# Mutational notes on a designed minibinder for an RNA 2',3'-cyclic phosphodiesterase

The target is RNA 2',3'-cyclic phosphodiesterase from an Alphaproteobacteria bacterium; the sequence used may be one domain of it. Enzymes of this family carry two conserved histidine-containing motifs. The binder is a minibinder of 68 residues. Structures and binding effects alike are computed, and however plausible they look, none has been measured.

Target sequence: MIRLFVALDIPEAVSDRLSLLETGIPGARWTPSDNLHLTLRFIGEVNEATARDIDDVLSTIRSAQFALSLSGLDTFGGRRPHALFIKTRPSTELVHLQAKVDNALHRLGLTLEARKFVPHVTLARLRDVPEAKLAAFIQSANLFDTGPFPVDGFCLFSSELGEEGSTYFIERRYPLQAA

Starting binder sequence: MKFVDRDLFPLLDRDEYWEVFFYLSDEIEDFFEKHFDGGSGDGKLTDDEDDYLEDLLDRFEELKAAYQ

The predicted pose of the binder on its target:
Amino acid sequence: MIRLFVALDIPEAVSDRLSLLETGIPGARWTPSDNLHLTLRFIGEVNEATARDIDDVLSTIRSAQFALSLSGLDTFGGRRPHALFIKTRPSTELVHLQAKVDNALHRLGLTLEARKFVPHVTLARLRDVPEAKLAAFIQSANLFDTGPFPVDGFCLFSSELGEEGSTYFIERRYPLQAA
Amino acid sequence: MKFVDRDLFPLLDRDEYWEVFFYLSDEIEDFFEKHFDGGSGDGKLTDDEDDYLEDLLDRFEELKAAYQ
């Protein structure tokens, strides 16, 4: 069995800019820069034959290259925040690409949870973080913006669980079409 | 391996420790991917989901502390 997800990898120059945010919150576990990604669809554990079928259908996707920007911090969680993330600026192209990925996977008969796409990049996991410090941090980063960066492909990633959490590997990269 | 009672964590042998470690770690990673990292959903937990996550995190920290 192999655990798979479809995502955009974050270019090194963008990751370097995001790393400027990785300070000042006690109790935050910051996502390693090489683990930063924007998930299009989580798949889960599949056998090798299904993984090959997934690669085949993802290879058929044709979509134009576009630019994306990351700006605006927020948190996910319940009674307490558990994840800090950065949002994308609105992108019709990103939503369209995600829909194509979803449709391709549905054609294989994979039963994936149907939920609204909320594009984001997780920056940290949070546990027992003082609310005032978290709010101040988010406010101080309110104007942070990566500026536009090209999205020229998307990836099929695998994950392996280790002592320090998950390690992600690019199994395949799929190009988008130049305009 | 099973969710053992937290009181039993100091009693686990080495193989049992790693079995529980990866079980809890896998559950935590799955939870984050499903609710936060997976690109779907609004990232809001119900009270039951929040209680479940908090229990997993507590058990994981206690397991690691007990075996150090």
């Amino acid at each position: 069995m192999i655990r798979l997800f479809v995502a955009l990898d974050i270019p090194e120059a963008v990751s370097d800019r995001l790393s400027l945010l990785e300070t000042g919150i006690p109790g935050a576990r910051w996502t390693p820069s090489d683990n930063l990604h924007l998930t299009l669809r989580f798949i889960g554990e599949v056998n090798e034959a299904t993984a090959r079928d997934i690669d085949d259908v993802l290879s058929t996707i044709r979509s134009a290259q576009f630019a994306l920007s990351l700006s605006g911090l927020d948190t996910f969680g319940g009674r307490r925040p558990h994840a800090l993330f950065i949002k994308t600026r609105p992108s019709t192209e990103l939503v369209h690409l995600q829909a194509k990925v979803d449709n391709a996977l549905h054609r294989l008969g994979l039963t994936l949870e149907a939920r609204k796409f909320v594009p984001h990049v997780t920056l940290a996991r949070l546990r027992d973080v003082p609310e005032a410090k978290l709010a101040a941090f988010i406010q101080s980063a309110n104007l942070f913006d990566t500026g536009p960066f090209p999205v020229d492909g998307f990836c099929l990633f695998s994950s392996e669980l280790g002592e320090e959490g998950s390690t992600y590997f690019i199994e395949r990269r799929y190009p988008l079409q130049a305009a | 391996m099973k969710f053992v009672d937290r009181d039993l964590f100091p009693l686990l042998d080495r193989d049992e420790y790693w079995e529980v470690f990866f079980y809890l770690s896998d559950e935590i990673e799955d939870f984050f991917e499903k609710h936060f990292d997976g690109g779907s959903g609004d990232g809001k937990l119900t009270d039951d989901e929040d209680d479940y996550l908090e229990d997993l995190l507590d058990r994981f920290e206690e397991l690691k502390a007990a075996y150090q």

The target site combines strands and loops. It is rich in arginine (Arg3, Arg79, Arg125, Arg127), with nonpolar surface at Phe42, Phe76 and Leu161 and acidic residues at Glu45 and Glu163. The starting binder covers it with helix 2, helix 3 and the loop between them. Helix 2 runs along Arg3, Phe42, Arg125 and Leu161, and its Phe36 sits among the target's Phe76, Gly77, His82 and Ala83. Helix 3 turns a row of acidic side chains toward Arg79 and Arg127. Each design below carries one mutation and is compared with the incumbent, the best design so far.

## Design 1: E61D

E61D, in helix 3, is predicted to leave binding about unchanged, and the starting design remains the incumbent. Glu61 has no steady contact with the target. Asp61 forms a salt bridge with the target's Arg127. That arginine is already paired with the binder's Glu54 and Asp58, which may be why another acidic partner adds little.

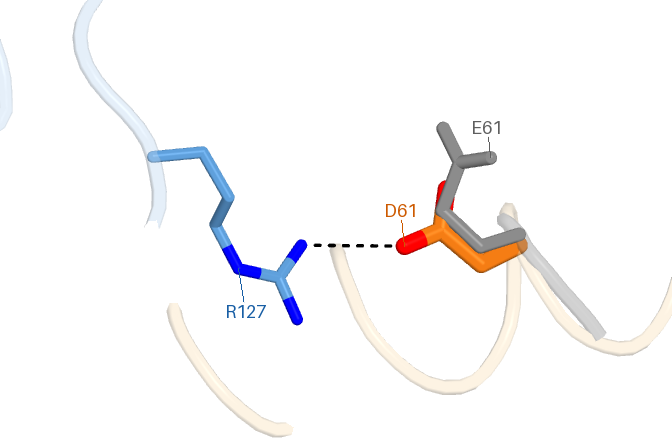
Close-up of E61D, with the old side chain in gray, the new one in orange and the target's Arg127 in blue. These views use one predicted model apiece and draw its polar contacts as dashes; the text follows the consensus of the predictions, so the two can differ.

## Design 2: D50Q

D50Q, near the start of helix 3, brings a predicted loss, so Asp50 stays. Asp50 packs against the target's Arg79, forms a salt bridge with it and hydrogen-bonds to His82. Gln50 keeps only the hydrogen bond to His82. The likely reason is charge: glutamine is neutral and cannot pair ionically with arginine. Nearby, the binder's Leu45 also loses its backbone hydrogen bond with the target's Gly77, which may contribute.

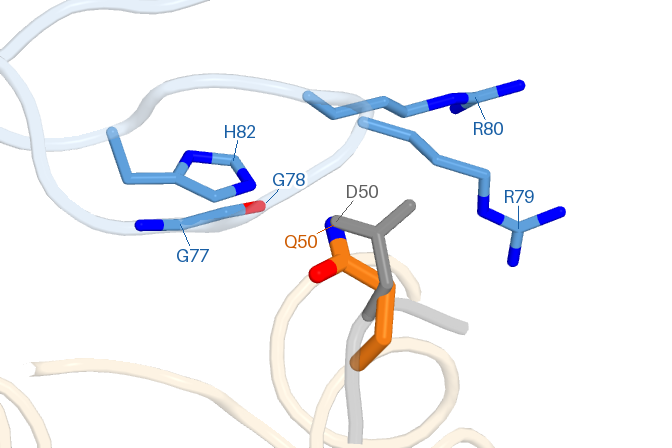
Close-up of D50Q with the target's Gly77, Gly78, Arg79, Arg80 and His82.

## Design 3: D30L

With D30L, in helix 2, the modelled interface improves, and this design becomes the incumbent. Asp30 forms a salt bridge with the target's Arg3. Leu30 gives that up and packs on Arg3 and Phe42 instead. A nonpolar side chain probably suits the neighbourhood of Phe42 better, while the binder's Asp26 still supplies an acidic partner for Arg3. The binder's Glu29 also gains packing on the target's Gly165 and Ser166, so the new leucine contacts may not be the whole story.

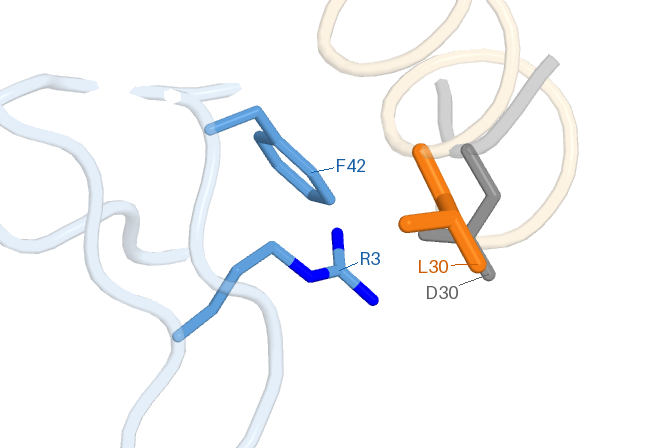
Close-up of D30L with the target's Arg3 and Phe42.

## Design 4: E29D

E29D, one residue before Leu30 in helix 2, is predicted to weaken binding, and the incumbent keeps Glu29. Both side chains form a salt bridge with the target's Arg125 and pack on Ser166. Asp29 even adds hydrogen bonds to Ser166, but it loses the packing on Gly165. Aspartate carries the same charge on a shorter side chain, so reduced reach is a plausible cause. The contacts explain the result only in part.

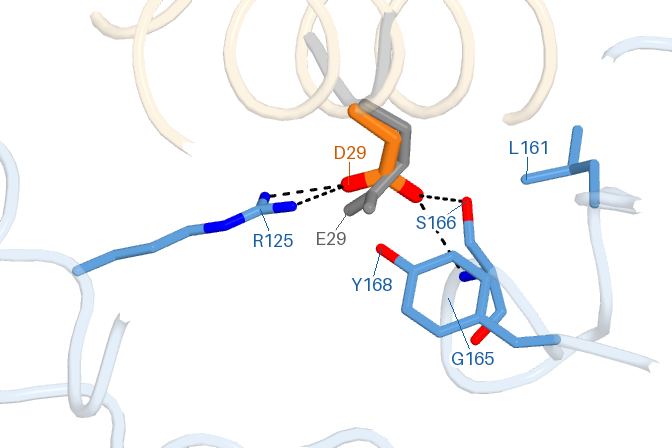
Close-up of E29D with the target's Arg125, Leu161, Gly165, Ser166 and Tyr168.

## Design 5: F22L

F22L, in the first half of helix 2, is predicted to make little difference, and Phe22 is retained. The phenylalanine packs on the target's Leu161, Gly162 and Glu163, whereas Leu22 keeps only Leu161. Since both residues are nonpolar, the shared contact with Leu161 may be the part that matters here.

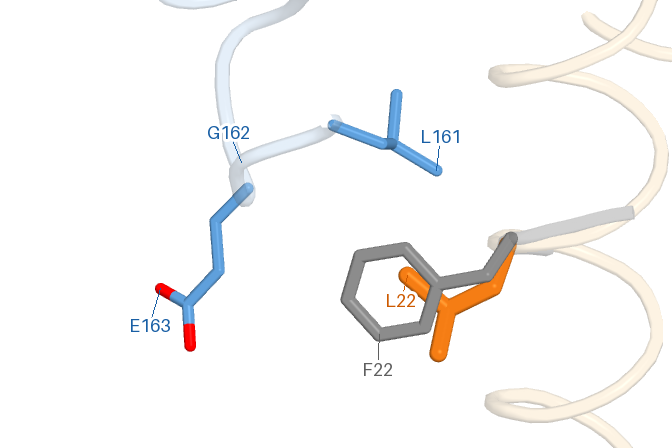
Close-up of F22L with the target's Leu161, Gly162 and Glu163.

## Design 6: E33R

E33R, in the middle of helix 2's contact face, causes a large predicted loss and is not carried forward. In the incumbent, Glu33 forms a salt bridge with the target's Arg3, packs on Phe42 and Tyr168, and hydrogen-bonds to Ser159, Ser166 and Tyr168. Arg33 keeps none of this: the whole binder shifts in the model, leaving the new side chain with only slight contact at Leu161. Placing a positive charge where the target offers Arg3 probably causes repulsion.

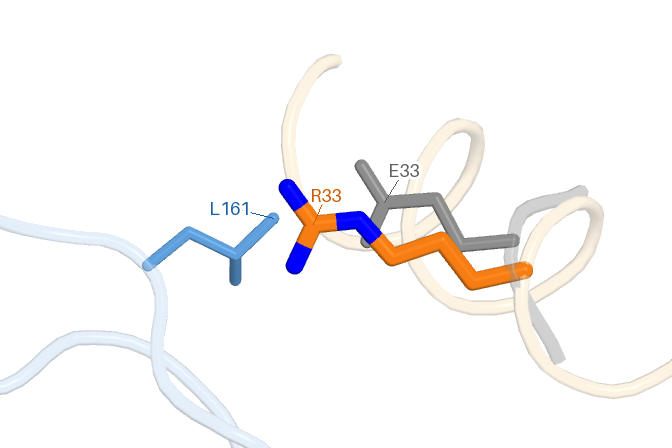
Close-up of E33R, with the old binder laid onto the new pose and the target's Leu161 shown.

## Design 7: L30W

L30W returns to the position changed in the incumbent. The modelled interface deteriorates sharply, and Leu30 stays. Trp30 still packs on the target's Arg3 and Phe42 and also reaches Gly44, so its own contacts do not look poorer. The damage appears next door, where the binder's Glu33 loses its salt bridge with Arg3 and its hydrogen bond to Ser166. Tryptophan's bulk may be disturbing that neighbour.

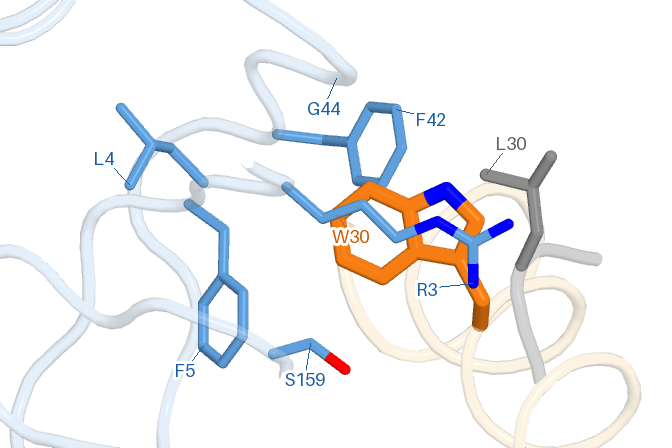
Close-up of L30W with the target's Arg3, Leu4, Phe5, Phe42, Gly44 and Ser159.

## Design 8: F32Y

F32Y, in helix 2, is predicted to be neutral, so the incumbent is unchanged. Phe32 packs on the target's His82 and Arg125, while Tyr32 packs on Arg125 alone. The binder's Lys34 also loses a salt bridge with the target's Glu113. Neither loss carries a visible predicted cost. Tyrosine retains the aromatic ring, which may be enough to preserve the packing on Arg125.

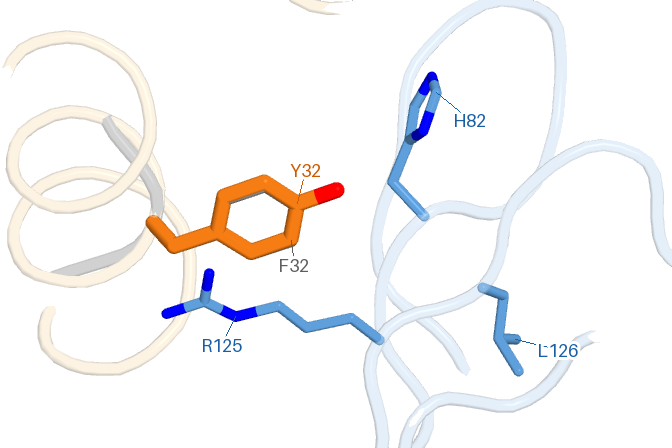
Close-up of F32Y with the target's His82, Arg125 and Leu126.

## Design 9: F21E

F21E, near the start of helix 2, yields no clear predicted gain or loss, and Phe21 remains. The phenylalanine only grazes the target's Glu163, and Glu21 makes no steady contact at all. Several neighbouring contacts with Glu163 disappear, while the binder's Glu61 picks up a salt bridge with Arg127. A position so lightly engaged probably has little influence on the interface.

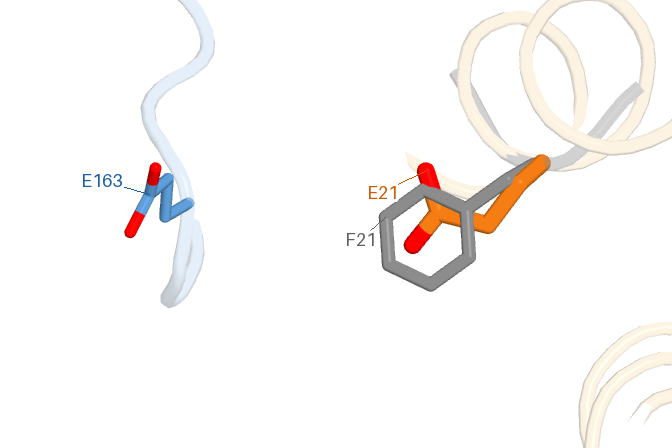
Close-up of F21E with the target's Glu163.

## Design 10: E33M

E33M tests a neutral side chain at position 33. Binding is predicted to stay about the same, and Glu33 is kept. Met33 loses the salt bridge with the target's Arg3 and the hydrogen bonds to Ser159, Ser166 and Tyr168. In exchange it packs on Arg3, Phe5, Phe42, Ser159 and Tyr168. Nonpolar packing seems able to stand in for the polar contacts, which suggests that a negative charge is usable here but not essential.

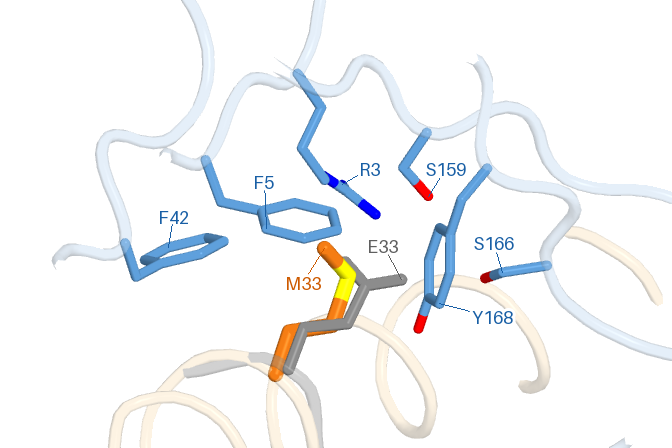
Close-up of E33M with the target's Arg3, Phe5, Phe42, Ser159, Ser166 and Tyr168.

## Design 11: L30Y

L30Y puts a different aromatic residue at position 30. The prediction shows no meaningful change, and the incumbent retains Leu30. Tyr30 packs on the same two target residues as leucine, Arg3 and Phe42. An aromatic ring is therefore acceptable in the model. Set beside L30W, this points to tryptophan's greater size, rather than aromaticity itself, as the likely problem.

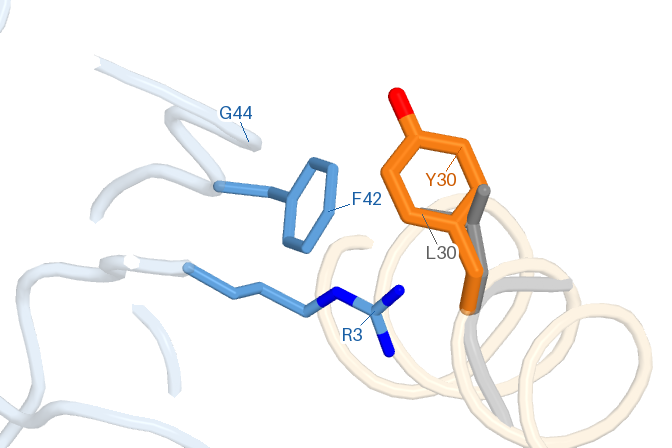
Close-up of L30Y with the target's Arg3, Phe42 and Gly44.

## Design 12: K34R

K34R, in helix 2, is predicted to have hardly any effect, and Lys34 stays. Lysine packs on the target's Phe42 and forms a salt bridge with Glu113. Arg34 keeps the packing but not the salt bridge, even though its charge is the same. The interaction with Glu113 therefore seems to contribute little to the predicted binding.

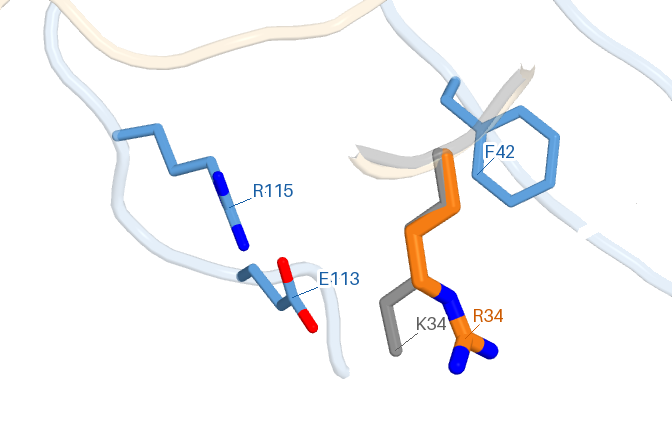
Close-up of K34R with the target's Phe42, Glu113 and Arg115.

## Design 13: F32L

F32L removes the ring at position 32, and the predicted loss is large. The incumbent keeps Phe32, which packs on the target's His82 and Arg125. For the leucine version the model finds no placement it can trust, so there are no new contacts to compare. Because tyrosine is tolerated here, the aromatic ring is probably what leucine fails to replace.

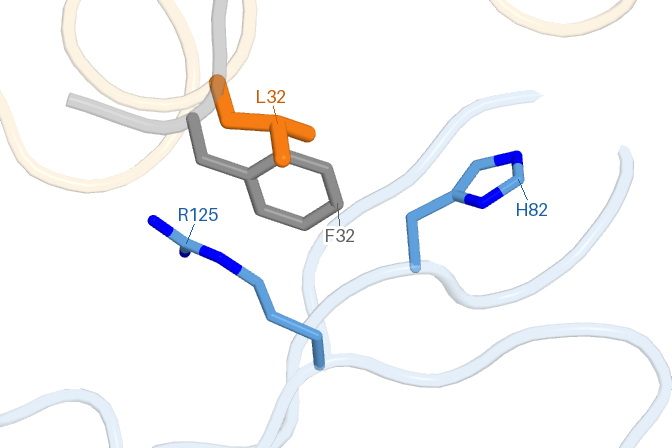
Close-up of F32L with the target's His82 and Arg125.

## Design 14: E61D

E61D appears again, now alongside Leu30. As in the starting design, it is predicted to leave binding about level, and Glu61 stays. Asp61 once more gains a salt bridge with the target's Arg127, where glutamate has no steady contact. The earlier inference still fits: Arg127 probably has enough acidic partners already.

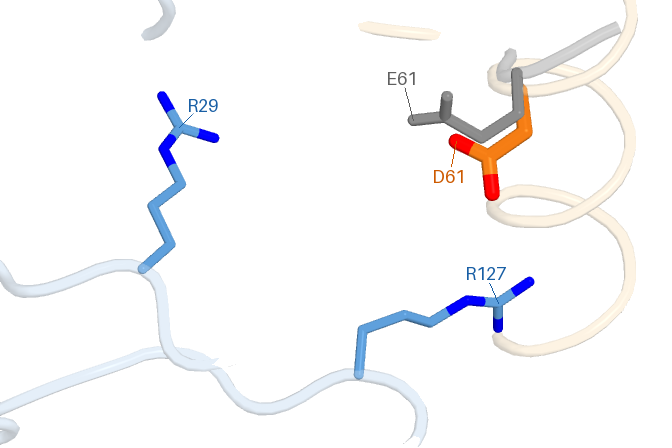
Close-up of E61D in the D30L background, with the target's Arg29 and Arg127.

## Design 15: L45F

L45F, in the loop between helices 2 and 3, is predicted to weaken binding, so Leu45 is retained. Both side chains pack on the target's Gly77 and Gly78. What disappears is the backbone-to-backbone hydrogen bond between binder residue 45 and Gly77. The larger phenylalanine may not allow the loop to lie as closely against the target. The binder's Asp47 also loses its packing on Arg79.

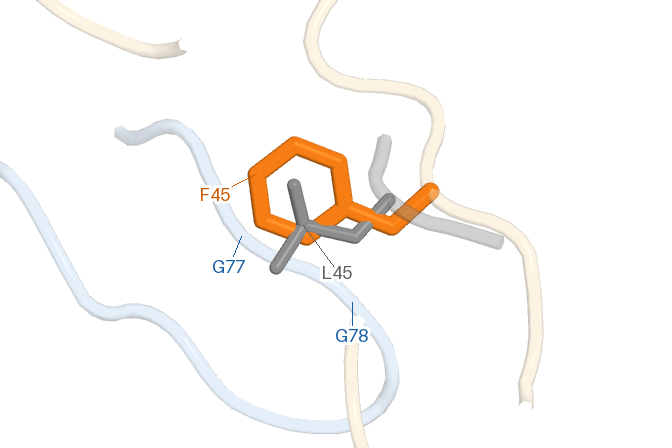
Close-up of L45F with the target's Gly77 and Gly78.

## Design 16: G39A

G39A, at the start of the same loop, gives a predicted gain and becomes the new incumbent, now carrying D30L and G39A. Gly39 only brushes the target's Arg115, Lys116 and His120. Ala39 packs on Phe76, and alanine's small nonpolar side chain is a plausible source of the benefit. The loop's backbone hydrogen bonds also rearrange: the binder's Gly41 gains one with Lys116, while Gly43 loses one with Gly77. The separate effects of these changes cannot be told apart.

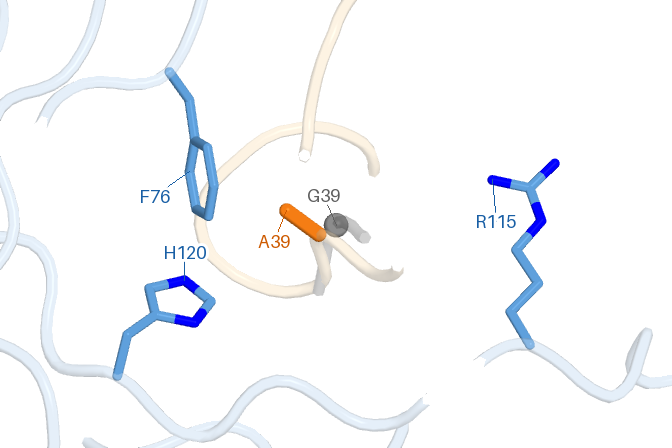
Close-up of G39A with the target's Phe76, Arg115 and His120.

## Design 17: D42G

D42G, further along the loop, is predicted to be neutral, and the incumbent keeps Asp42. Aspartate touches the target's Phe76 only lightly, and Gly42 makes similarly light contact with Phe76 and Val118. Around it, some loop contacts form and others break, including the loss of the Gly41 backbone hydrogen bond with Lys116. A side chain with so little contact probably has little to lose.

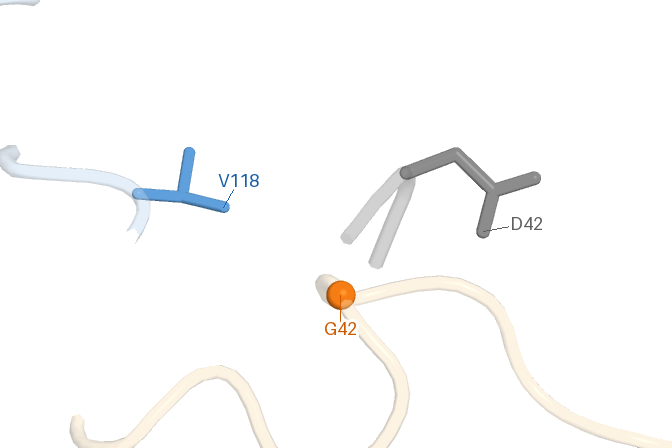
Close-up of D42G, with the old binder laid onto the new pose and the target's Val118 shown.

## Design 18: E33M

E33M is now tried alongside Leu30 and Ala39. Binding is again predicted to be much the same, and Glu33 remains. Methionine repeats its earlier exchange, giving up the salt bridge with the target's Arg3 and the hydrogen bonds to Ser159, Ser166 and Tyr168 for packing on Arg3, Phe5, Phe42, Ser159 and Tyr168. The agreement between the two backgrounds supports the view that either kind of contact can serve here.

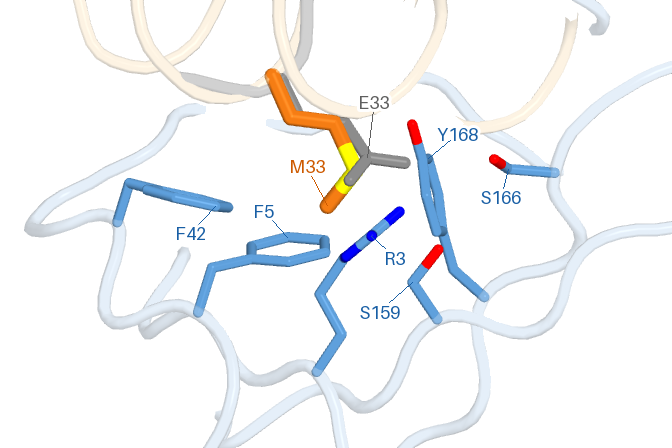
Close-up of E33M in the D30L + G39A background, with the target's Arg3, Phe5, Phe42, Ser159, Ser166 and Tyr168.

## The best design

The best design overall is D30L + G39A. It is predicted to bind far better than the starting design, and its modelled interface is a confident one.

Final binder sequence: MKFVDRDLFPLLDRDEYWEVFFYLSDEIELFFEKHFDGASGDGKLTDDEDDYLEDLLDRFEELKAAYQ

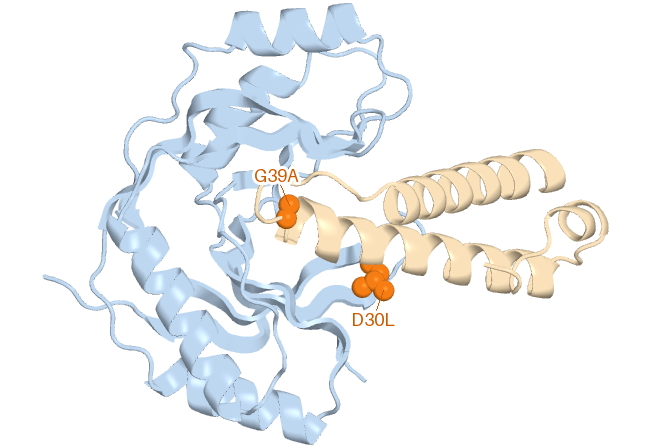
The whole final complex, with the target in pale blue, the binder in pale orange and the side chains that differ from the start as orange spheres.

## What this target wants from a binder

The predictions favor a helix 2 that mixes nonpolar and acidic side chains. Position 30, beside the target's Arg3 and Phe42, does best with leucine or tyrosine; aspartate is weaker and tryptophan much worse. Position 32 needs an aromatic ring against Arg125, from either phenylalanine or tyrosine. Position 33 accepts glutamate or methionine, but arginine should be avoided so close to Arg3. At position 29, glutamate is favored over the shorter aspartate.

In the loop, alanine at position 39 is preferred to glycine, probably for its contact with Phe76, although backbone changes accompany it. Leucine at position 45 is preferred to phenylalanine.

Helix 3 should present acidic side chains to the target's arginines. Asp50 supports this directly, since neutral glutamine is predicted to bind less well. Asp47, Asp51, Glu54 and Asp58 make similar salt bridges with Arg79 or Arg127, but they are never varied, so their importance is inferred from contacts alone. The same holds for Phe36, which packs among Phe76, Gly77, His82 and Ala83. More acid is not automatically better, as E61D shows.

Positions 21, 22, 34, 42 and 61 tolerate the mutations tried, which makes them less promising places to seek a gain with similar changes. A new contact is also weak evidence by itself: several mutations add one without any predicted benefit.